Mutational analysis of a minibinder against a pyrophosphokinase

The starting design is a 64-residue helical minibinder that lies with its first two helices against a largely helical face of the target, 2-amino-4-hydroxy-6-hydroxymethyldihydropteridine pyrophosphokinase from Cellvibrionales.

Target sequence: MHINNEEKNHVIISVGSNIDPLPNIKKSQEILSLETTFILAADSIETTPVGYLNQANFFNTAFFVSTNLPYEDFNLSLKTIENTMGRKRGPIKAGPRIIDLDIIIWNEYIITEDYYNFEYVSIPVNQIINDMSLVINRIRKNSK

Starting design: DEEEEVEELIEKVLELIIELFKNSDEKNKDKVRKIFREFKKAVRNGKANPEALKKFLAKLYSLQ

The two are predicted to dock like this:
Amino acid sequence: MHINNEEKNHVIISVGSNIDPLPNIKKSQEILSLETTFILAADSIETTPVGYLNQANFFNTAFFVSTNLPYEDFNLSLKTIENTMGRKRGPIKAGPRIIDLDIIIWNEYIITEDYYNFEYVSIPVNQIINDMSLVINRIRKNSK
Amino acid sequence: DEEEEVEELIEKVLELIIELFKNSDEKNKDKVRKIFREFKKAVRNGKANPEALKKFLAKLYSLQ
Repeated sequence: MHINNEEKNHVIISVGSNIDPLPNIKKSQEILSLETTFILAADSIETTPVGYLNQANFFNTAFFVSTNLPYEDFNLSLKTIENTMGRKRGPIKAGPRIIDLDIIIWNEYIITEDYYNFEYVSIPVNQIINDMSLVINRIRKNSK
Repeated sequence: DEEEEVEELIEKVLELIIELFKNSDEKNKDKVRKIFREFKKAVRNGKANPEALKKFLAKLYSLQ
């Protein structure tokens, strides 16, 4: 099957870049539209780098998409898109980024502490939640 | 060198995929999606040498 009757998973993705950021964010949106139903992008915000001040400011946004892929396959696709847009440079973790694509909300659940810990994540993600009137579980559930 | 050629070819393949997807009817959009999945697999598996990348370009040019 190439397509199910409906795409079943709704995903909010945190997006960041500090190398030619607006063109690269736009390019990532275009690539995602190949394999998802692209629903909406939040407004971009400009943020200063944390911890590594000798690099350009980041632009951060969020994308809302739907997909038939399960979580692990979709996450792998996002990581492959990051690699295709720009190869990782050495082991320096805090260096400049062509594109970061991270899943923050999978269906009704927040799946990472980044949402709670970083305003560059939560501000664009909250814009999508509010604009689409989404009902999201804001308390992380233990799977004990 | 070959590493620079690979990077340039990857960018050309990706730009052509994006352009064709935007400008194609639904039948050709499905063909572009299939080529993109194969291209991502080649990149992921370290098989995106210049010969393979030029074959992807030829497939994409055939859709114009």

Binder helix 1 places I10, L14, I17, I18 and F21 along target residues K27 to L34 and against T84 and M85. Helix 2 adds R33, F36, F39, K40 and R44, reaching from target L34 across to L76 and T80. Salt bridges join binder K22 to target E30 and binder K40 to target E35.

All structures and effects described here are computational predictions and may not reflect real binding. Each candidate is made from and compared with the template, the best design up to that point. Mutations always refer to the binder.

Candidate 1. I17A shortens a helix 1 side chain that rests on target L34. Relative to the template, it makes the predicted interaction weaker. Alanine only grazes L34, and although binder E11 gains a salt bridge to target K27, this apparently does not offset the lost packing. The template is unchanged.

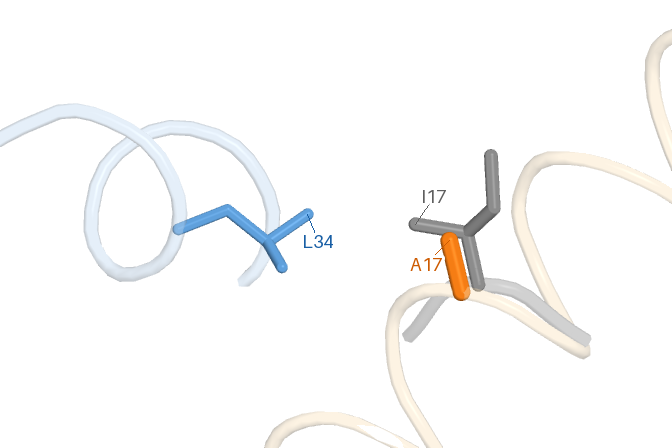
I17A beside target L34, with the old side chain in gray, the new one in orange and target residues in blue. Dashes in these pictures mark polar contacts in a single prediction; a bond that most other predictions lack is treated as absent in the text.

Candidate 2. E11R/E15D alters two helix 1 glutamates, each in marginal contact with target K27. The predicted affinity exceeds that of the template. D15 forms a salt bridge with K27, while R11 has no persistent target contact. The charge pair is a plausible cause, but neither mutation is tested alone. Both enter the template.

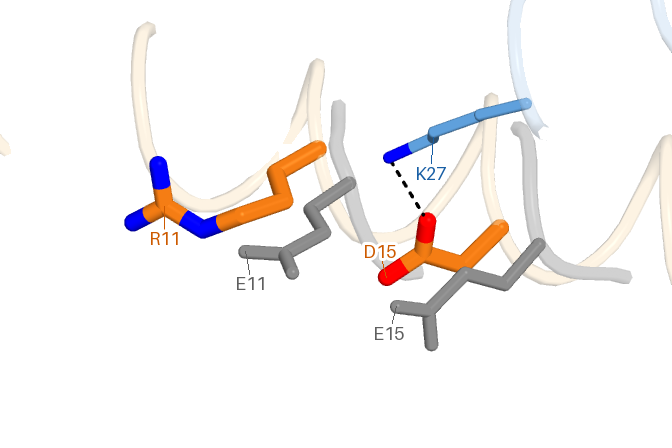
E11R/E15D with target K27.

Candidate 3. R44Q replaces a helix 2 arginine that lies against target L76. It leaves the design a stronger predicted binder. Q44 keeps that contact and also packs against and hydrogen-bonds to target T80, suggesting that the shorter, neutral amide suits this threonine. The mutation is carried forward.

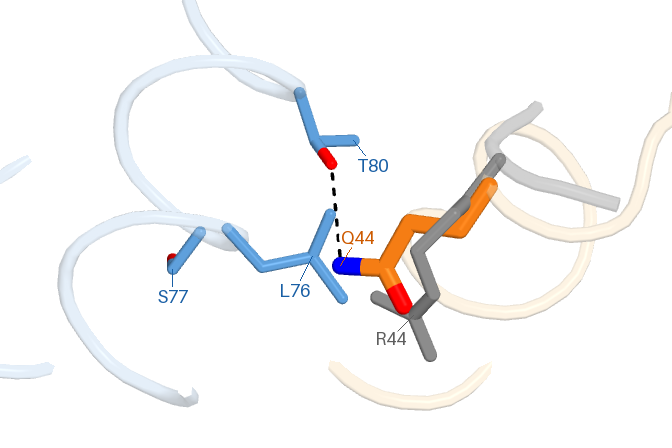
R44Q with target L76, S77 and T80.

Candidate 4. Q44W puts a large aromatic ring in place of the glutamine that contacts target L76 and T80. When it is applied, binding is expected to weaken. Tryptophan covers both residues and reaches target K79, but the hydrogen bond to T80 disappears. That bond seems worth more than the extra surface, and Q44 stays.

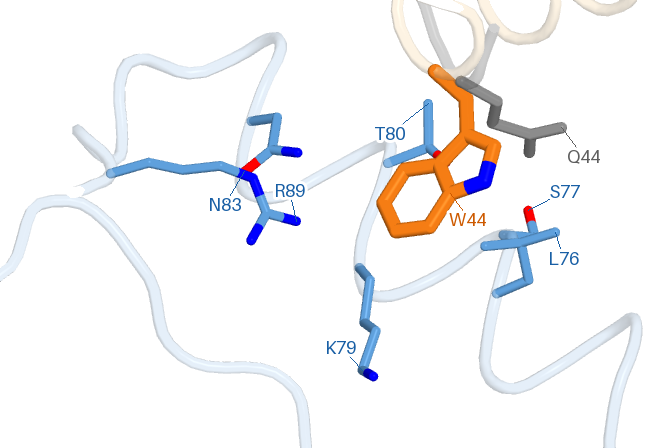
Q44W among target L76, S77, K79 and T80.

Candidate 5. E7L removes a helix 1 charge that only brushes target K88. Of the two designs, the better predicted binder is the template. L7 leans on target R87, but an acid probably suits this basic, loop-containing edge better than a hydrocarbon does. E7 is retained.

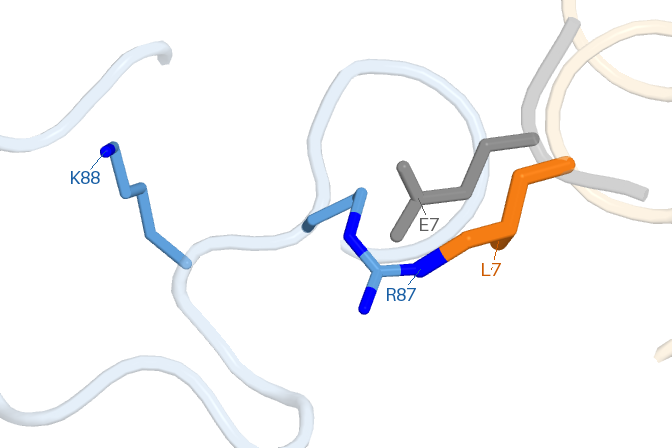
E7L near target R87 and K88.

Candidate 6. F21I/F39S replaces two phenylalanines: F21 in helix 1 contacts target S33 and L34, and F39 in helix 2 contacts target T84. Modelled binding moves sharply downward, and the pair is dropped. The binder can no longer be placed reliably on the target. Losing two rings may undermine the interface or the binder's own core, and their separate effects are unknown.

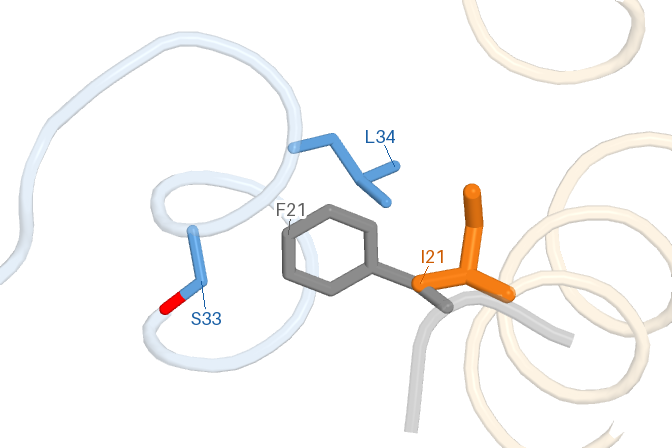
F21I with target S33 and L34.

Candidate 7. L14R introduces a charge where a helix 1 leucine meets target K27, I31 and T84. It makes the predicted interaction much weaker than the template's. R14 still touches K27 and I31 and hydrogen-bonds to the T84 backbone, but it brings a positive charge close to K27. Repulsion and a charge in a hydrophobic contact are the likely costs, and L14 stays.

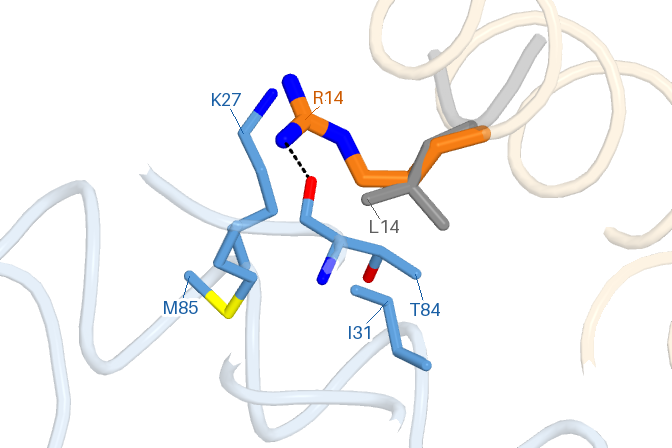
L14R among target K27, I31, T84 and M85.

Candidate 8. F21S/F36L reduces F21, which lies on target S33 and L34, and F36 in helix 2, which lies on target I31, L34 and E35. The computed affinity trails the template's by a wide margin. S21 loses S33 and L36 loses I31. Binder L14, I17 and V43 also lose contact with target T84, L34 and T80, respectively. The whole interface appears to loosen, though neither mutation can be singled out, and both are discarded.

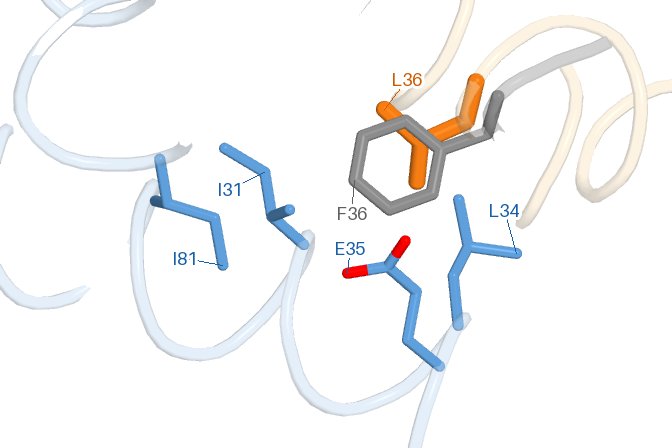
F36L with target I31, L34, E35 and I81.

Candidate 9. L14F/R33L enlarges the leucine against target K27, I31 and T84 and removes a helix 2 arginine that hydrogen-bonds to the backbone of target L34. It leaves the design a far weaker predicted binder, and the template stands. No reliable binding arrangement emerges. Crowding at position 14, loss of the backbone bond, or both could be responsible.

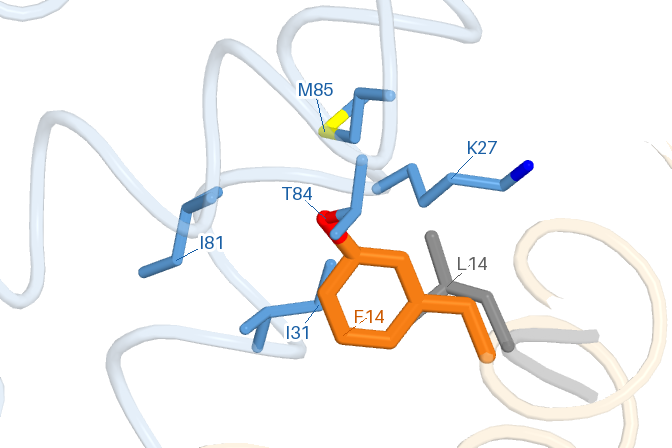
L14F among target K27, I31, I81, T84 and M85.

Candidate 10. F36Y adds a hydroxyl to the ring that sits on target I31, L34 and E35. With this mutation, binding should strengthen according to the prediction. Y36 preserves all three contacts and hydrogen-bonds to E35, while binder R33 loses its bond to the L34 backbone. Tyrosine plausibly suits a site that combines hydrophobic residues with an acid, and it joins the template.

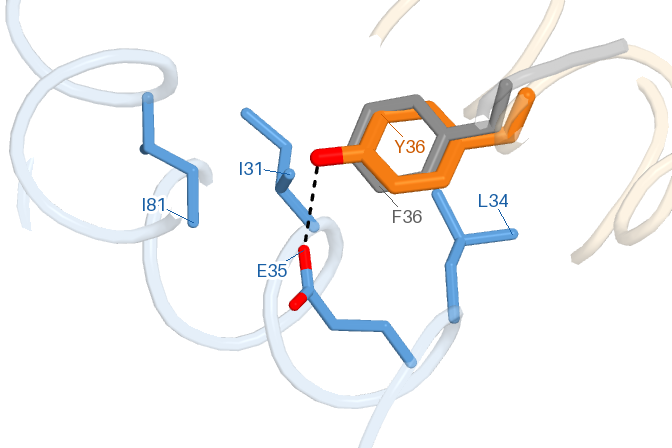
F36Y with target I31, L34, E35 and I81.

Candidate 11. Y36R exchanges that tyrosine, with its packing and its bond to target E35, for a positively charged side chain. The better predicted binder is the template, by a large margin. The variant has no dependable placement on the target. Arginine could in principle pair with E35, but it presumably cannot replace a ring against I31 and L34. Y36 is kept.

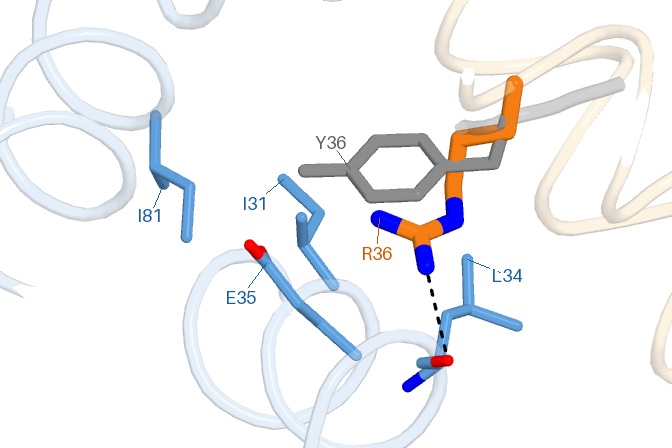
Y36R with target I31, L34, E35 and I81.

Candidate 12. F39V/V43T changes two helix 2 residues: F39 touches target T84, and V43 touches target T80 and T84. Predicted binding falls steeply, and neither mutation is kept. V39 has no lasting target contact, and T43 hydrogen-bonds to T84 but leaves T80. Binder Q44 loses its L76 contact and T80 bond, and binder K22 stops packing on target E30. One new polar bond seems a poor trade for this disruption, whichever mutation causes it.

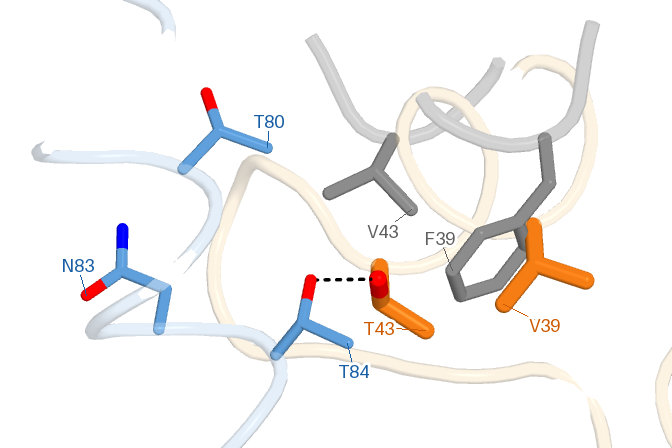
F39V/V43T with target T80, N83 and T84.

Candidate 13. I17A again trims the isoleucine on target L34, now in a template carrying E11R/E15D/R44Q/F36Y. Relative to that template, the predicted interaction is stronger, and the mutation is adopted. A17 scarcely reaches L34, but binder R33 now packs against it and hydrogen-bonds to the backbone of target S33 and T36. The Y36 bond to E35 and the K22 packing on E30 are lost. The new R33 contacts may compensate for the smaller side chain. They are not gained in candidate 1, so the effect appears to depend on the surrounding sequence.

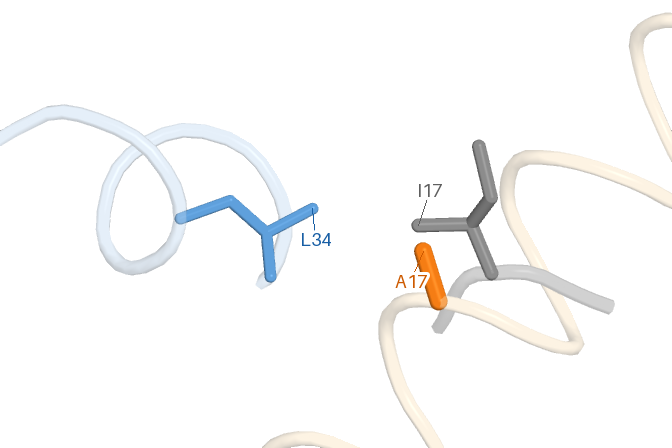
I17A beside target L34.

Candidate 14. E7K/V32L reverses the charge of E7, which now forms a salt bridge with target R87, and enlarges V32, a helix 2 residue at the fringe of target L34. The predicted affinity roughly equals the template's. Neither new residue holds a target contact. The contacts do not explain why losing the bridge is tolerated here when E7L is unfavorable. The template is retained.

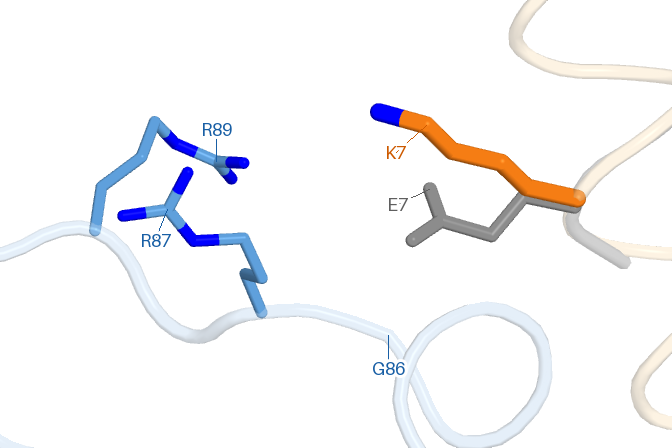
E7K near target G86, R87 and R89.

Candidate 15. Y61R changes a helix 3 residue with no stable target contact. It leaves the design about as good a predicted binder as before. R61 also stays clear of the target, which probably accounts for the result. The mutation is not carried forward.

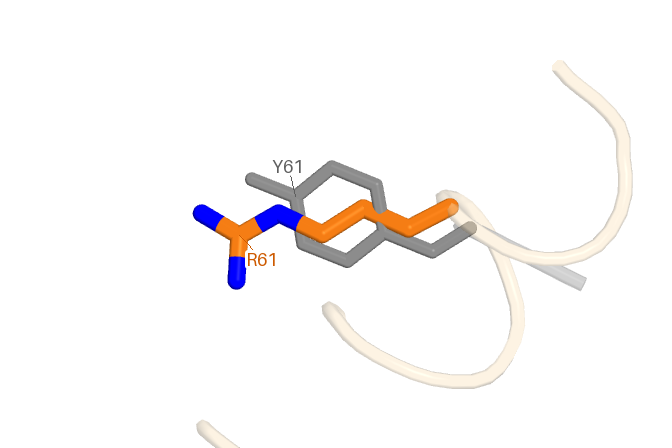
Y61R, with no target residue close enough to be drawn.

Candidate 16. E4D shortens an acidic residue early in helix 1 that makes no sustained contact with the target. Binding is expected to persist essentially unchanged. D4 keeps the charge and forms no steady contact either, consistent with a peripheral position. E4 remains.

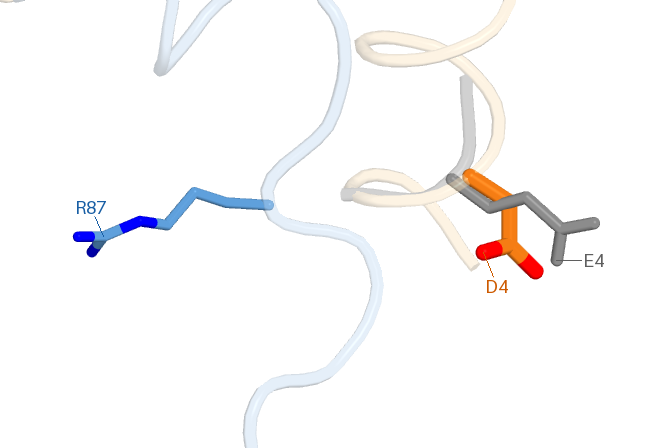
E4D with target R87.

Candidate 17. Q44L substitutes a hydrophobic residue for the glutamine that packs on target L76 and T80 and hydrogen-bonds to T80. Of the two, the template is predicted to bind far better. Leucine keeps the packing but cannot form the bond. Binder K40 stops packing on target S77 and binder V43 leaves T80 and T84, although Y36 regains its bond to E35. As with tryptophan, the result suggests that the amide anchors this end of helix 2, and Q44 is kept.

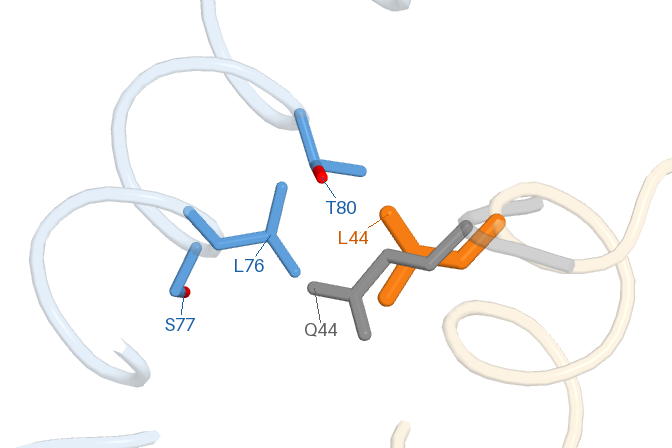
Q44L with target L76, S77 and T80.

The best design is candidate 13, which carries E11R/E15D/I17A/F36Y/Q44 in place of the starting E11, E15, I17, F36 and R44. It is predicted to bind far better than the starting design, with a confidently modelled interface.

Final design: DEEEEVEELIRKVLDLAIELFKNSDEKNKDKVRKIYREFKKAVQNGKANPEALKKFLAKLYSLQ

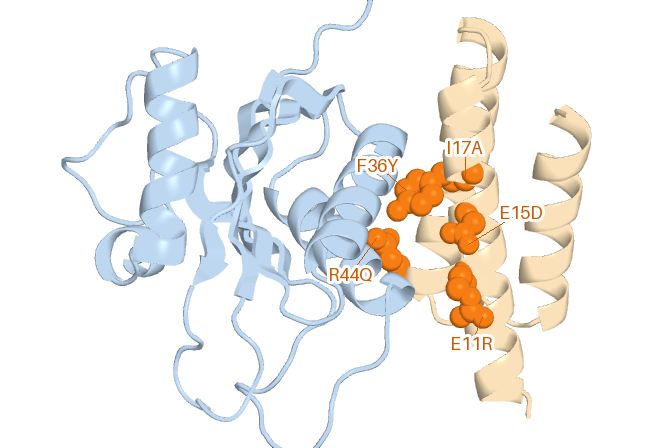
The final complex, with the target in pale blue, the binder in pale orange and side chains that differ from the start as orange spheres.

For this target, the predictions favor a hydrophobic center over I31, L34 and T84, supplied by binder I10, L14, I18, F21, Y36 and V43. Position 14 does best as leucine and position 36 as an aromatic residue, preferably tyrosine. Keeping F21, F39 and V43 is also favored, although they are changed only in pairs. Alanine at position 17 is favored only in the later template, where R33 covers L34 and bonds to the nearby backbone.

Around this center, the favored design pairs binder D15 with target K27, K22 with E30, K40 with E35 and, less critically, E7 with R87. Position 44 prefers glutamine, which hydrogen-bonds to target T80. The predictions disfavor arginine at 14 or 36, leucine at 7, leucine or tryptophan at 44, and paired mutations that shrink the interface rings. The changes tried at positions 4 and 61, away from the contact surface, make little predicted difference.